The target was a bacterial killer suppression protein, possibly just one domain of it, and the binder was a nanobody (VHH).

Target sequence: MDIVFKSRKLEKLFLEEKALVRKWGPEQAEKIKLRLTQLIAAENLETLRTLPQMRAHELSGNRAGEISLDIKHPYRLLVKPDYENPPRKDDGGLDWRKITKIKILGVVDTHG

Starting nanobody: EVQLVESGGGLVQAGGSLRLSCVASGISLGDNVLAWYRQPPGNERDWVATILKELISYADSVKGRFTVSRDNAKNTLYLQMNSLEPEDTATYYCWDPKNRIWGQGTLVTVSS

Structure prediction before any mutation:
């Protein structure tokens, strides 16, 4: 898919292996790199459903429209469709088969 | 015009090996991401592996058995498949996510 980053700083962090390892350690850096390569290679967002280790799912509440991807616990990789108006199904949910552009938002801790 | 041409598929017995090639034209492999996908008979395409510069990632089902490499002088991506299983039977495709171009595929049949 077409990938952009929320900021230039985040882009530099994700694309420099030594910076990732320095910030997150080697195991988390490997997971982040794996997720990045899987996102780039995916045909569309639906492709991620074939990768069970990702546990890709839409978030709700104040993060509605964002998608969580598993990395090393307790952290998650957050992305969102890179559209002004993301494609949606008739039921109002995101149409993952039509989503081919995503923005990487960052890494978050699910436990605060 | 970007083109991807896969070759090296064939019939092989379980436990055997094959090496697939993907020859690219219209792009430089050193500057681009490429991925291997496979489509088992009657099923959807499954991600196999991705190369982004020196960063290589594999699906869990092929990790340790398949190896991606490239030859930038020949503009060719390789997939070395070892310890082949009947479940590896599929048409194998090269994928350029930037240009959204598929190769025409090469059939691998693994007999027990």
């Amino acid at each position: 898919m077409d990938i952009v980053f929320k900021s230039r700083k985040l882009e530099k962090l994700f694309l420099e292996e030594k910076a990732l390892v320095r910030k997150w350690g080697p195991e988390q850096a490997e997971k982040i790199k794996l997720r990045l390569t899987q996102l780039i290679a995916a045909e569309n967002l639906e492709t991620l459903r074939t990768l069970p280790q990702m546990r890709a799912h839409e978030l709700s509440g104040n993060r509605a429209g964002e998608i969580s991807l598993d990395i090393k616990h307790p952290y998650r990789l957050l992305v969102k469709p890179d559209y002004e108006n993301p494609p949606r199904k008739d039921d109002g949910g995101l149409d993952w088969r039509k989503i081919t552009k995503i923005k990487i938002l960052g890494v978050v801790d699910t436990h605060g | 015009e970007v083109q991807l041409v896969e070759s090296g598929g064939g019939l092989v017995q379980a436990g055997g090996s094959l090496r697939l090639s993907c020859v690219a034209s219209g792009i430089s492999l050193g500057d681009n991401v490429l991925a291997w996908y496979r489509q088992p008979p009657g099923n959807e395409r499954d991600w196999v592996a991705t190369i982004l510069k020196e960063l290589i990632s594999y699906a869990d089902s092929v990790k340790g058995r398949f190896t991606v490499s490239r030859d930038n002088a020949k503009n060719t991506l390789y997939l070395q498949m070892n310890s082949l299983e009947p479940e590896d039977t599929a048409t194998y495709y090269c994928w350029d996510p930037k240009n959204r171009i598929w190769g025409q595929g090469t059939l691998v049949t693994v007999s027990s």

The site was largely helical, centered on the target's Lys33 to Ala41 and running into the loop at Glu43. The nanobody initially met it with all three CDR loops and several framework residues. Numbering is sequential along each chain and follows no antibody scheme. All structures and outcomes were computed, not measured, with effects on binding inferred from models of the complex. Each round was built on and compared with the template, the best design up to that point.

Round 1 introduced Leu52→Ser/Ser57→Ala/Arg100→Pro, and computed binding went down sharply. In CDR2, Leu52 had rested on target Thr37 and Ser57 had grazed target Leu34, while Arg100 in CDR3 had brushed target Glu43 and Thr100. The variant could not be placed reliably. Serine offers little nonpolar surface and proline constrains a loop, so either may have contributed.

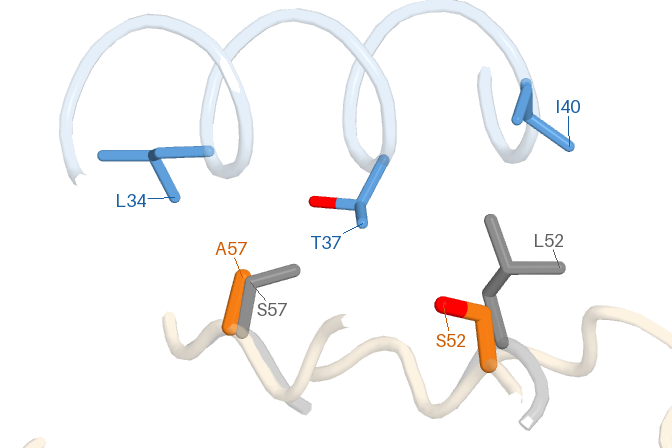
Ser57→Ala and Leu52→Ser overlaid on the template's pose near target Leu34, Thr37 and Ile40, with old side chains gray, new ones orange and target residues blue. These views use one predicted model apiece and draw its polar contacts as dashes; the discussion ignores those that don't recur across predictions.

In round 2, Leu55→Tyr/Ser57→Pro/Pro97→Phe was expected to give a weaker binder. Leu55 in CDR2 had leaned on target Lys33, and Pro97 in CDR3 on target Ile40 and Ala41. No dependable pose emerged. The aromatic rings may have been too bulky, or proline at 57 may have distorted CDR2.

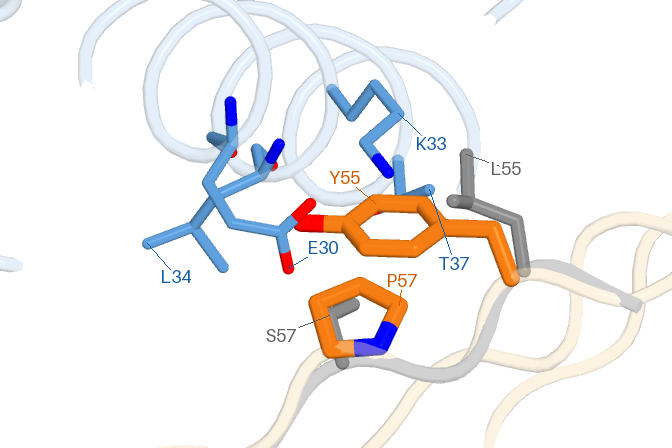
Leu55→Tyr and Ser57→Pro overlaid on the template's pose, with target Glu30, Lys33, Leu34 and Thr37.

Round 3 tested Leu52→Tyr/Ser57→Gly/Lys98→Gln, which was predicted to stabilize the complex greatly and became the template. Where Leu52 had met target Thr37, tyrosine reached target Leu15 and Ile40, nonpolar partners well suited to a ring. Gly57 lay lightly against target Thr37, and Gln98 in CDR3 grazed target Asp2, whereas the lysine had held no lasting contact.

The pose also shifted. Framework Trp47 moved from target Leu51 to Leu34 and Thr37, and Thr50 in CDR2 gained a hydrogen bond to the target Thr37 backbone, while framework Glu44 lost its salt bridge to target Arg97. A closer fit along the helix probably outweighed that loss, though no single mutation could be credited.

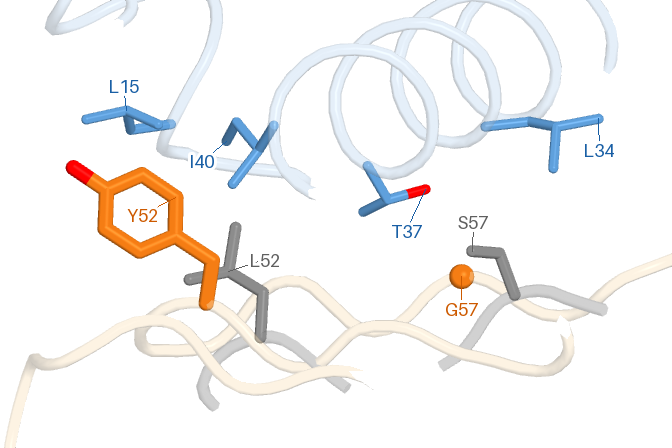
Leu52→Tyr and Ser57→Gly with target Leu15, Leu34, Thr37 and Ile40.

With Tyr52→Ile/Leu55→Val/Arg100→Lys in round 4, a much weaker binder was expected. The nanobody took a different pose, in which residue 52 left target Leu15 and Ile40 for Ala41, Thr47 and Leu51, and residue 55 left target Leu15 and Lys33 for Thr37, Gln38 and Ala41. Arg100 had hydrogen-bonded to the target Glu43 backbone, but Lys100 sat near target Arg97, where like charges would repel. The smaller CDR2 side chains may have been unable to hold the earlier arrangement.

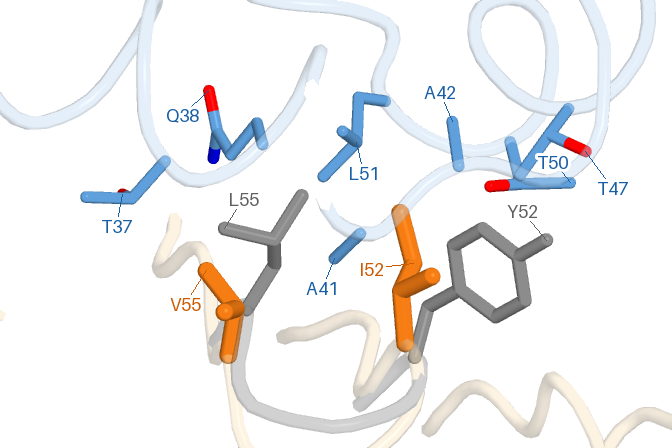
Leu55→Val and Tyr52→Ile, with the old binder overlaid on the new pose near target Thr37, Gln38, Ala41, Thr47 and Leu51.

Round 5, Val33→Pro/Thr50→Glu/Tyr58→Glu, was computed to be highly unfavorable. Val33 in CDR1 had touched target Ile40, Thr50 had fitted against target Thr37 and Ala41, and Tyr58 in CDR2 had skimmed target Leu34. The pose became uncertain. Glutamate is costly to bury without a positive partner, which made its placement on this uncharged patch a plausible cause.

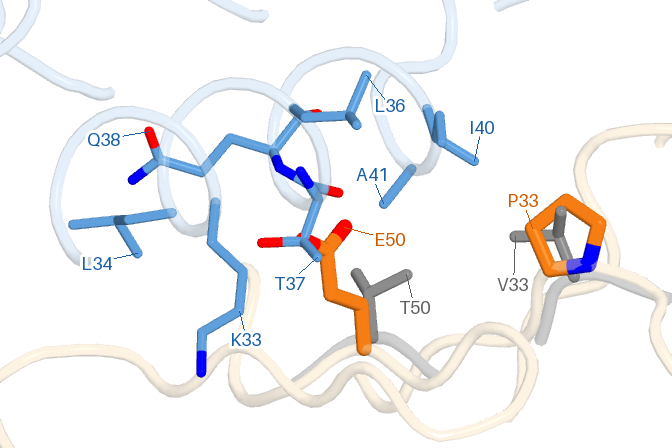
Thr50→Glu and Val33→Pro overlaid on the template's pose, with target residues including Thr37, Ile40 and Ala41.

Ala35→Val/Tyr52→Trp/Leu55→Arg, in round 6, was predicted to destabilize the complex severely. Ala35 in CDR1 had only just reached target Ala41, and the modelling found no convincing placement for the variant. All three side chains grew, so crowding was possible. Arginine also brought a positive charge to the position that had lain against target Lys33.

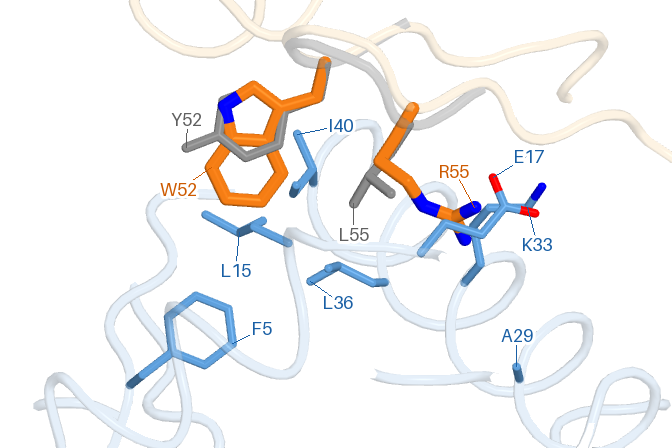
Leu55→Arg and Tyr52→Trp overlaid on the template's pose, with target residues including Leu15, Lys33 and Ile40.

Computed binding fell steeply in round 7 with Leu55→Tyr/Gly57→Leu/Tyr58→Phe. These CDR2 positions had faced target Leu15, Lys33, Thr37 and Leu34, and their new contacts could not be assigned with confidence. Leucine may not have fitted where glycine approached the helix. Tyr55 had also featured in round 2, but never alone.

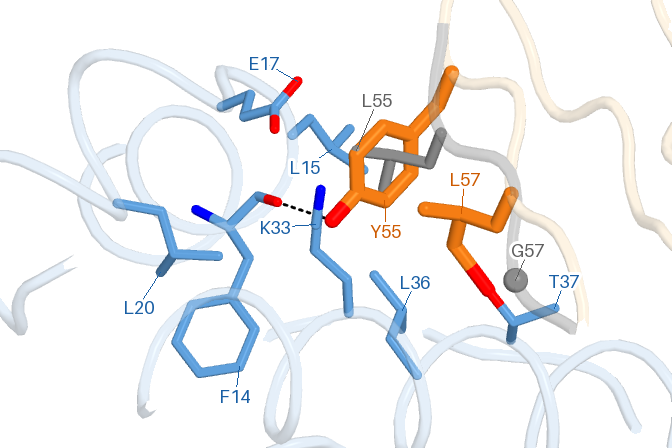
Leu55→Tyr and Gly57→Leu with target residues including Leu15, Lys33 and Thr37.

Round 8 made the single mutation Lys53→Arg, and computed binding stayed about level, so the template was kept. This CDR2 lysine had scarcely touched target Leu15, and arginine found no regular partner, as might be expected at a peripheral position. Framework Trp102 lost contact with target Glu43 at little apparent cost.

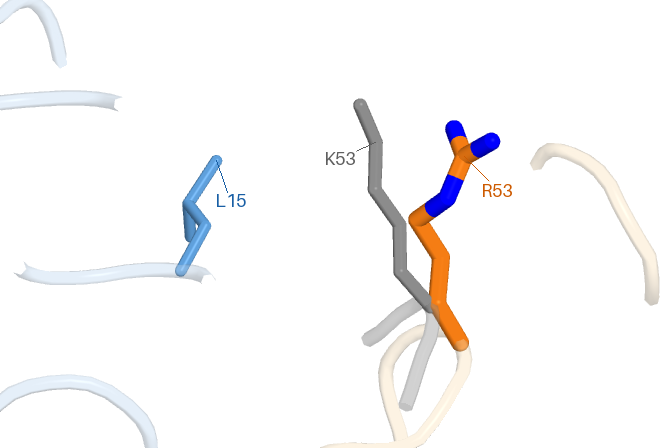
Lys53→Arg with target Leu15.

Arg100→Asn, alone in round 9, was expected to make a far weaker binder. Arginine had supplied the hydrogen bond from CDR3 to the target Glu43 backbone, and with asparagine there was no trustworthy pose. Asparagine can donate hydrogen bonds too, but it is short and neutral. Arginine's reach and charged guanidinium group probably mattered together, since the long, positive lysine had not preserved the bond in round 4, albeit alongside other mutations.

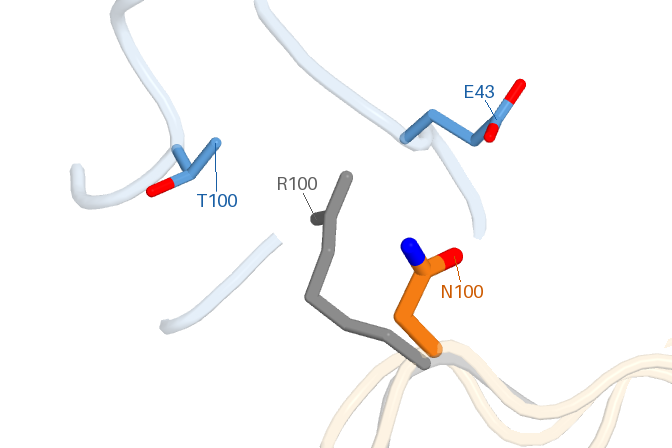
Arg100→Asn overlaid on the template's pose, with target Glu43 and Thr100.

In round 10, Lys53→Met/Leu55→Ile/Arg100→Gln was computed to be strongly unfavorable. The template's contacts here had been with target Leu15, Lys33 and Glu43, and the variant's position was unresolved. Given round 9, losing Arg100 may have been enough, although the two CDR2 mutations could have added to the effect.

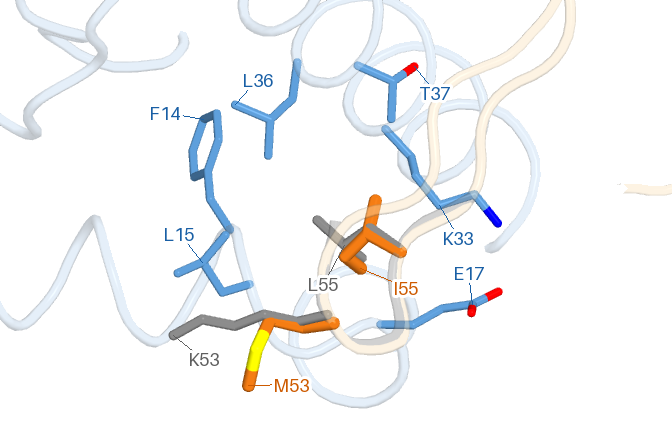
Leu55→Ile and Lys53→Met with target residues including Leu15 and Lys33.

Round 11 combined Tyr52→Ile/Lys53→Arg/Leu55→Met, and computed binding dropped a long way. Met55 kept leucine's partners, target Leu15 and Lys33, and Arg53 again had no steady partner. Ile52 still touched target Ile40 but exchanged Leu15 for Thr37. Because Arg53 had been neutral alone, the lost reach of the tyrosine ring was the likeliest explanation, though a cost from methionine was not excluded.

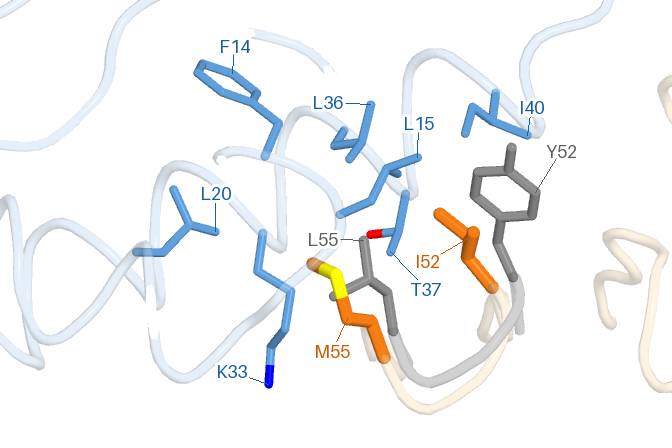
Leu55→Met and Tyr52→Ile with target residues including Leu15, Lys33, Thr37 and Ile40.

Leu34→Met/Glu54→Lys/Gln98→Gly was predicted to destabilize the complex in round 12. Neither binder residue 34 in CDR1 nor 54 in CDR2 engaged the target consistently, before or after, and glycine gave up only a faint contact with target Asp2. Trp102 parted from target Glu43, but that had been tolerated in round 8. The contacts therefore left this decline unexplained.

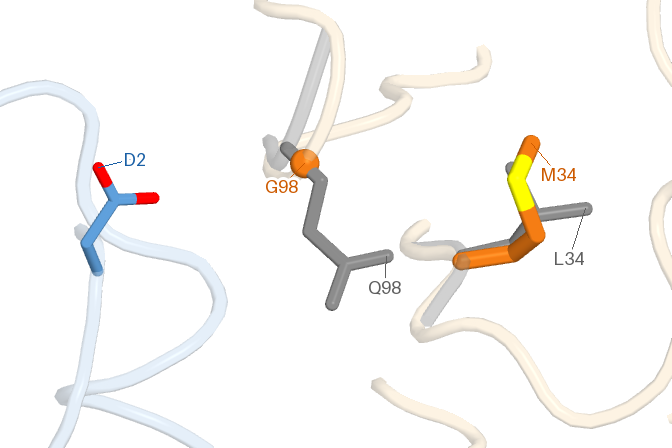
Gln98→Gly and Leu34→Met with target Asp2.

Round 13 took Val33→Pro by itself, which was expected to give a stronger binder and was carried forward as the template. Proline kept valine's contact with target Ile40. Nearby, Thr50 shifted from target Ala41 onto Ile40, and Pro97 also let go of Ala41. The compact ring may have stiffened CDR1 and helped gather the binder around Ile40. This result also pointed to one or both glutamates as the trouble in round 5.

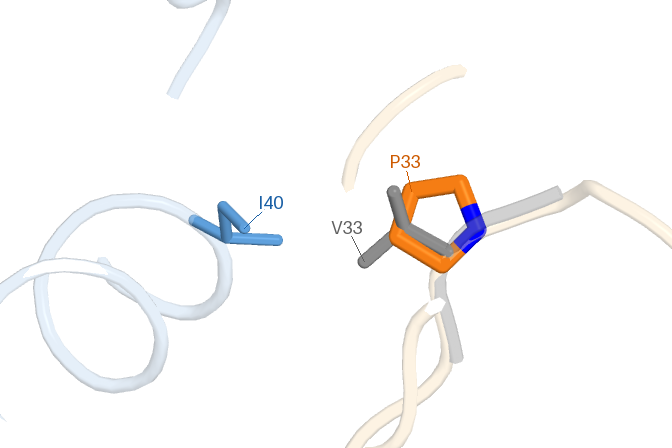
Val33→Pro with target Ile40.

For Pro97→Ile in round 14, computed binding went down substantially. Isoleucine still met target Ile40, while Trp47 gained contact with target Ala41 and Arg100 formed a salt bridge with target Asp2. However, Trp95 in CDR3 lost its hydrogen bond to the target Ala41 backbone and its packing against Ala41 and Glu43. Proline probably held the loop in a shape that positioned Trp95, which would also fit the result with Phe97 in round 2.

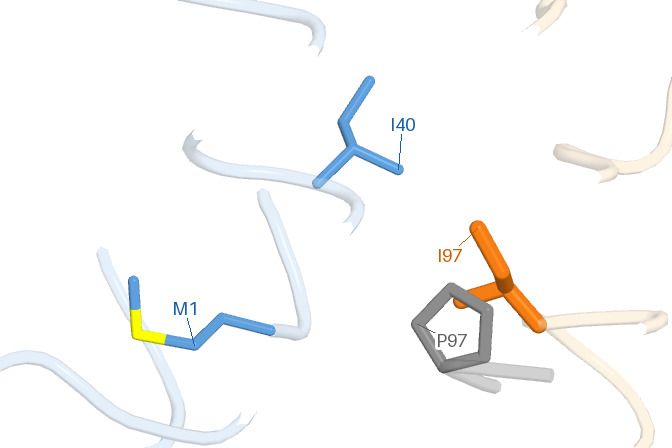
Pro97→Ile with target Met1 and Ile40.

Round 15 brought Ala35→Arg/Tyr52→Lys/Ile56→Gly, predicted to destabilize the complex heavily. Ala35 had sat just within reach of target Ala41, Tyr52 on target Ile40, and Ile56 in CDR2 at the fringe of target Lys33 and Thr37. No credible pose remained. Long, charged side chains facing nonpolar residues seemed a poor match, and glycine may have loosened the loop.

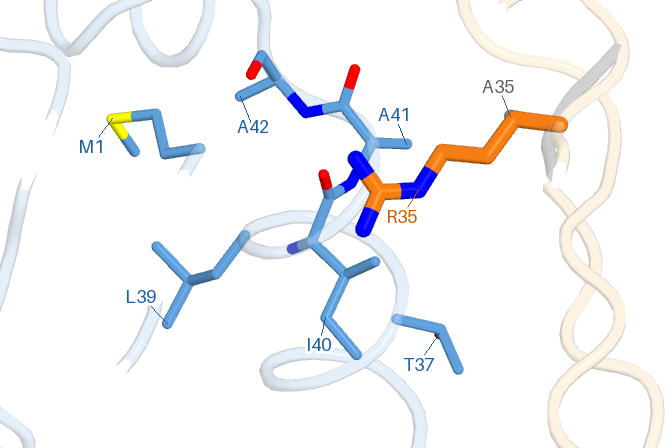
Ala35→Arg overlaid on the template's pose, with target residues including Thr37, Ile40 and Ala41.

In round 16, Tyr52→Glu was computed to be very unfavorable. The ring had covered target Ile40, and the glutamate variant had no well-defined placement. This single mutation showed the position's sensitivity directly, presumably because a carboxylate supplies little nonpolar surface and must shed water to lie against isoleucine.

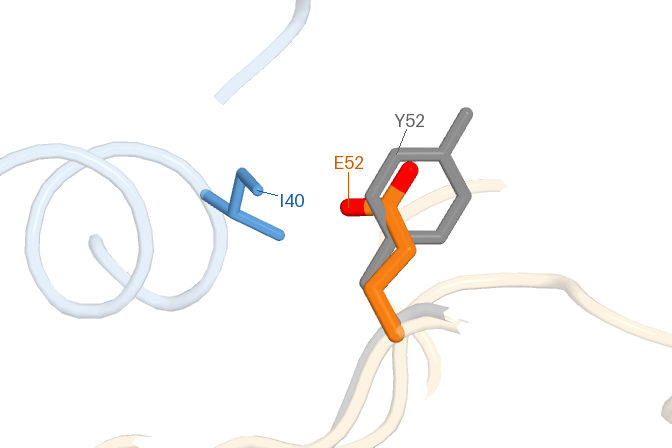
Tyr52→Glu overlaid on the template's pose, with target Ile40.

The best design was the round 13 template, carrying Val33→Pro/Leu52→Tyr/Ser57→Gly/Lys98→Gln. It had a confidently modelled interface and was expected to be a much stronger binder than the starting nanobody.

Final nanobody: EVQLVESGGGLVQAGGSLRLSCVASGISLGDNPLAWYRQPPGNERDWVATIYKELIGYADSVKGRFTVSRDNAKNTLYLQMNSLEPEDTATYYCWDPQNRIWGQGTLVTVSS

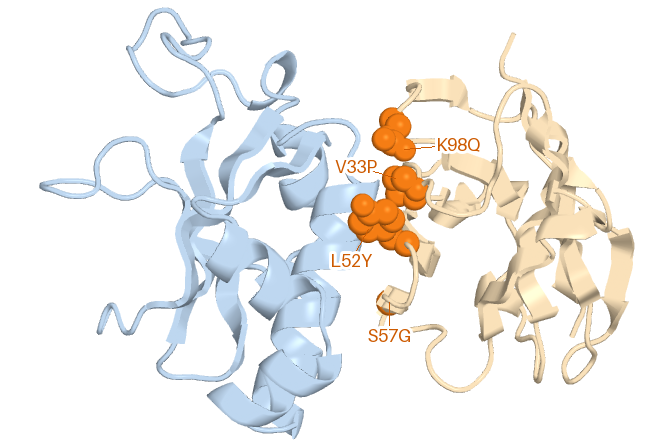
The final complex, with the target pale blue, the binder pale orange and side chains that differ from the start as orange spheres.

The predictions favored a binder that surrounded target Ile40 with rings and compact side chains: Pro33, Thr50, Tyr52 and Pro97. Along the same helix, the binder's Trp47 covered target Leu34, Thr37 and Gln38, Leu55 lay on target Lys33, and position 57 was a glycine. Polar anchoring came mainly from hydrogen bonds to the target's backbone, with Thr50 reaching Thr37, framework Tyr37 and CDR3 Trp95 reaching Ala41, and Arg100 reaching Glu43. Framework Lys63 added a salt bridge to target Glu30.

Single mutations gave the clearest support for proline at binder positions 33 and 97, tyrosine over glutamate at 52 and arginine over asparagine at 100, while 53 accepted lysine or arginine. Combined mutations argued more tentatively against charge at 50, 55 or 58, extra bulk at 35 or 57, and other substitutes for Tyr52 or Leu55. Overall, the models favored keeping charge off the nonpolar center of the site and preserving the backbone hydrogen bonds, even when a new salt bridge was available.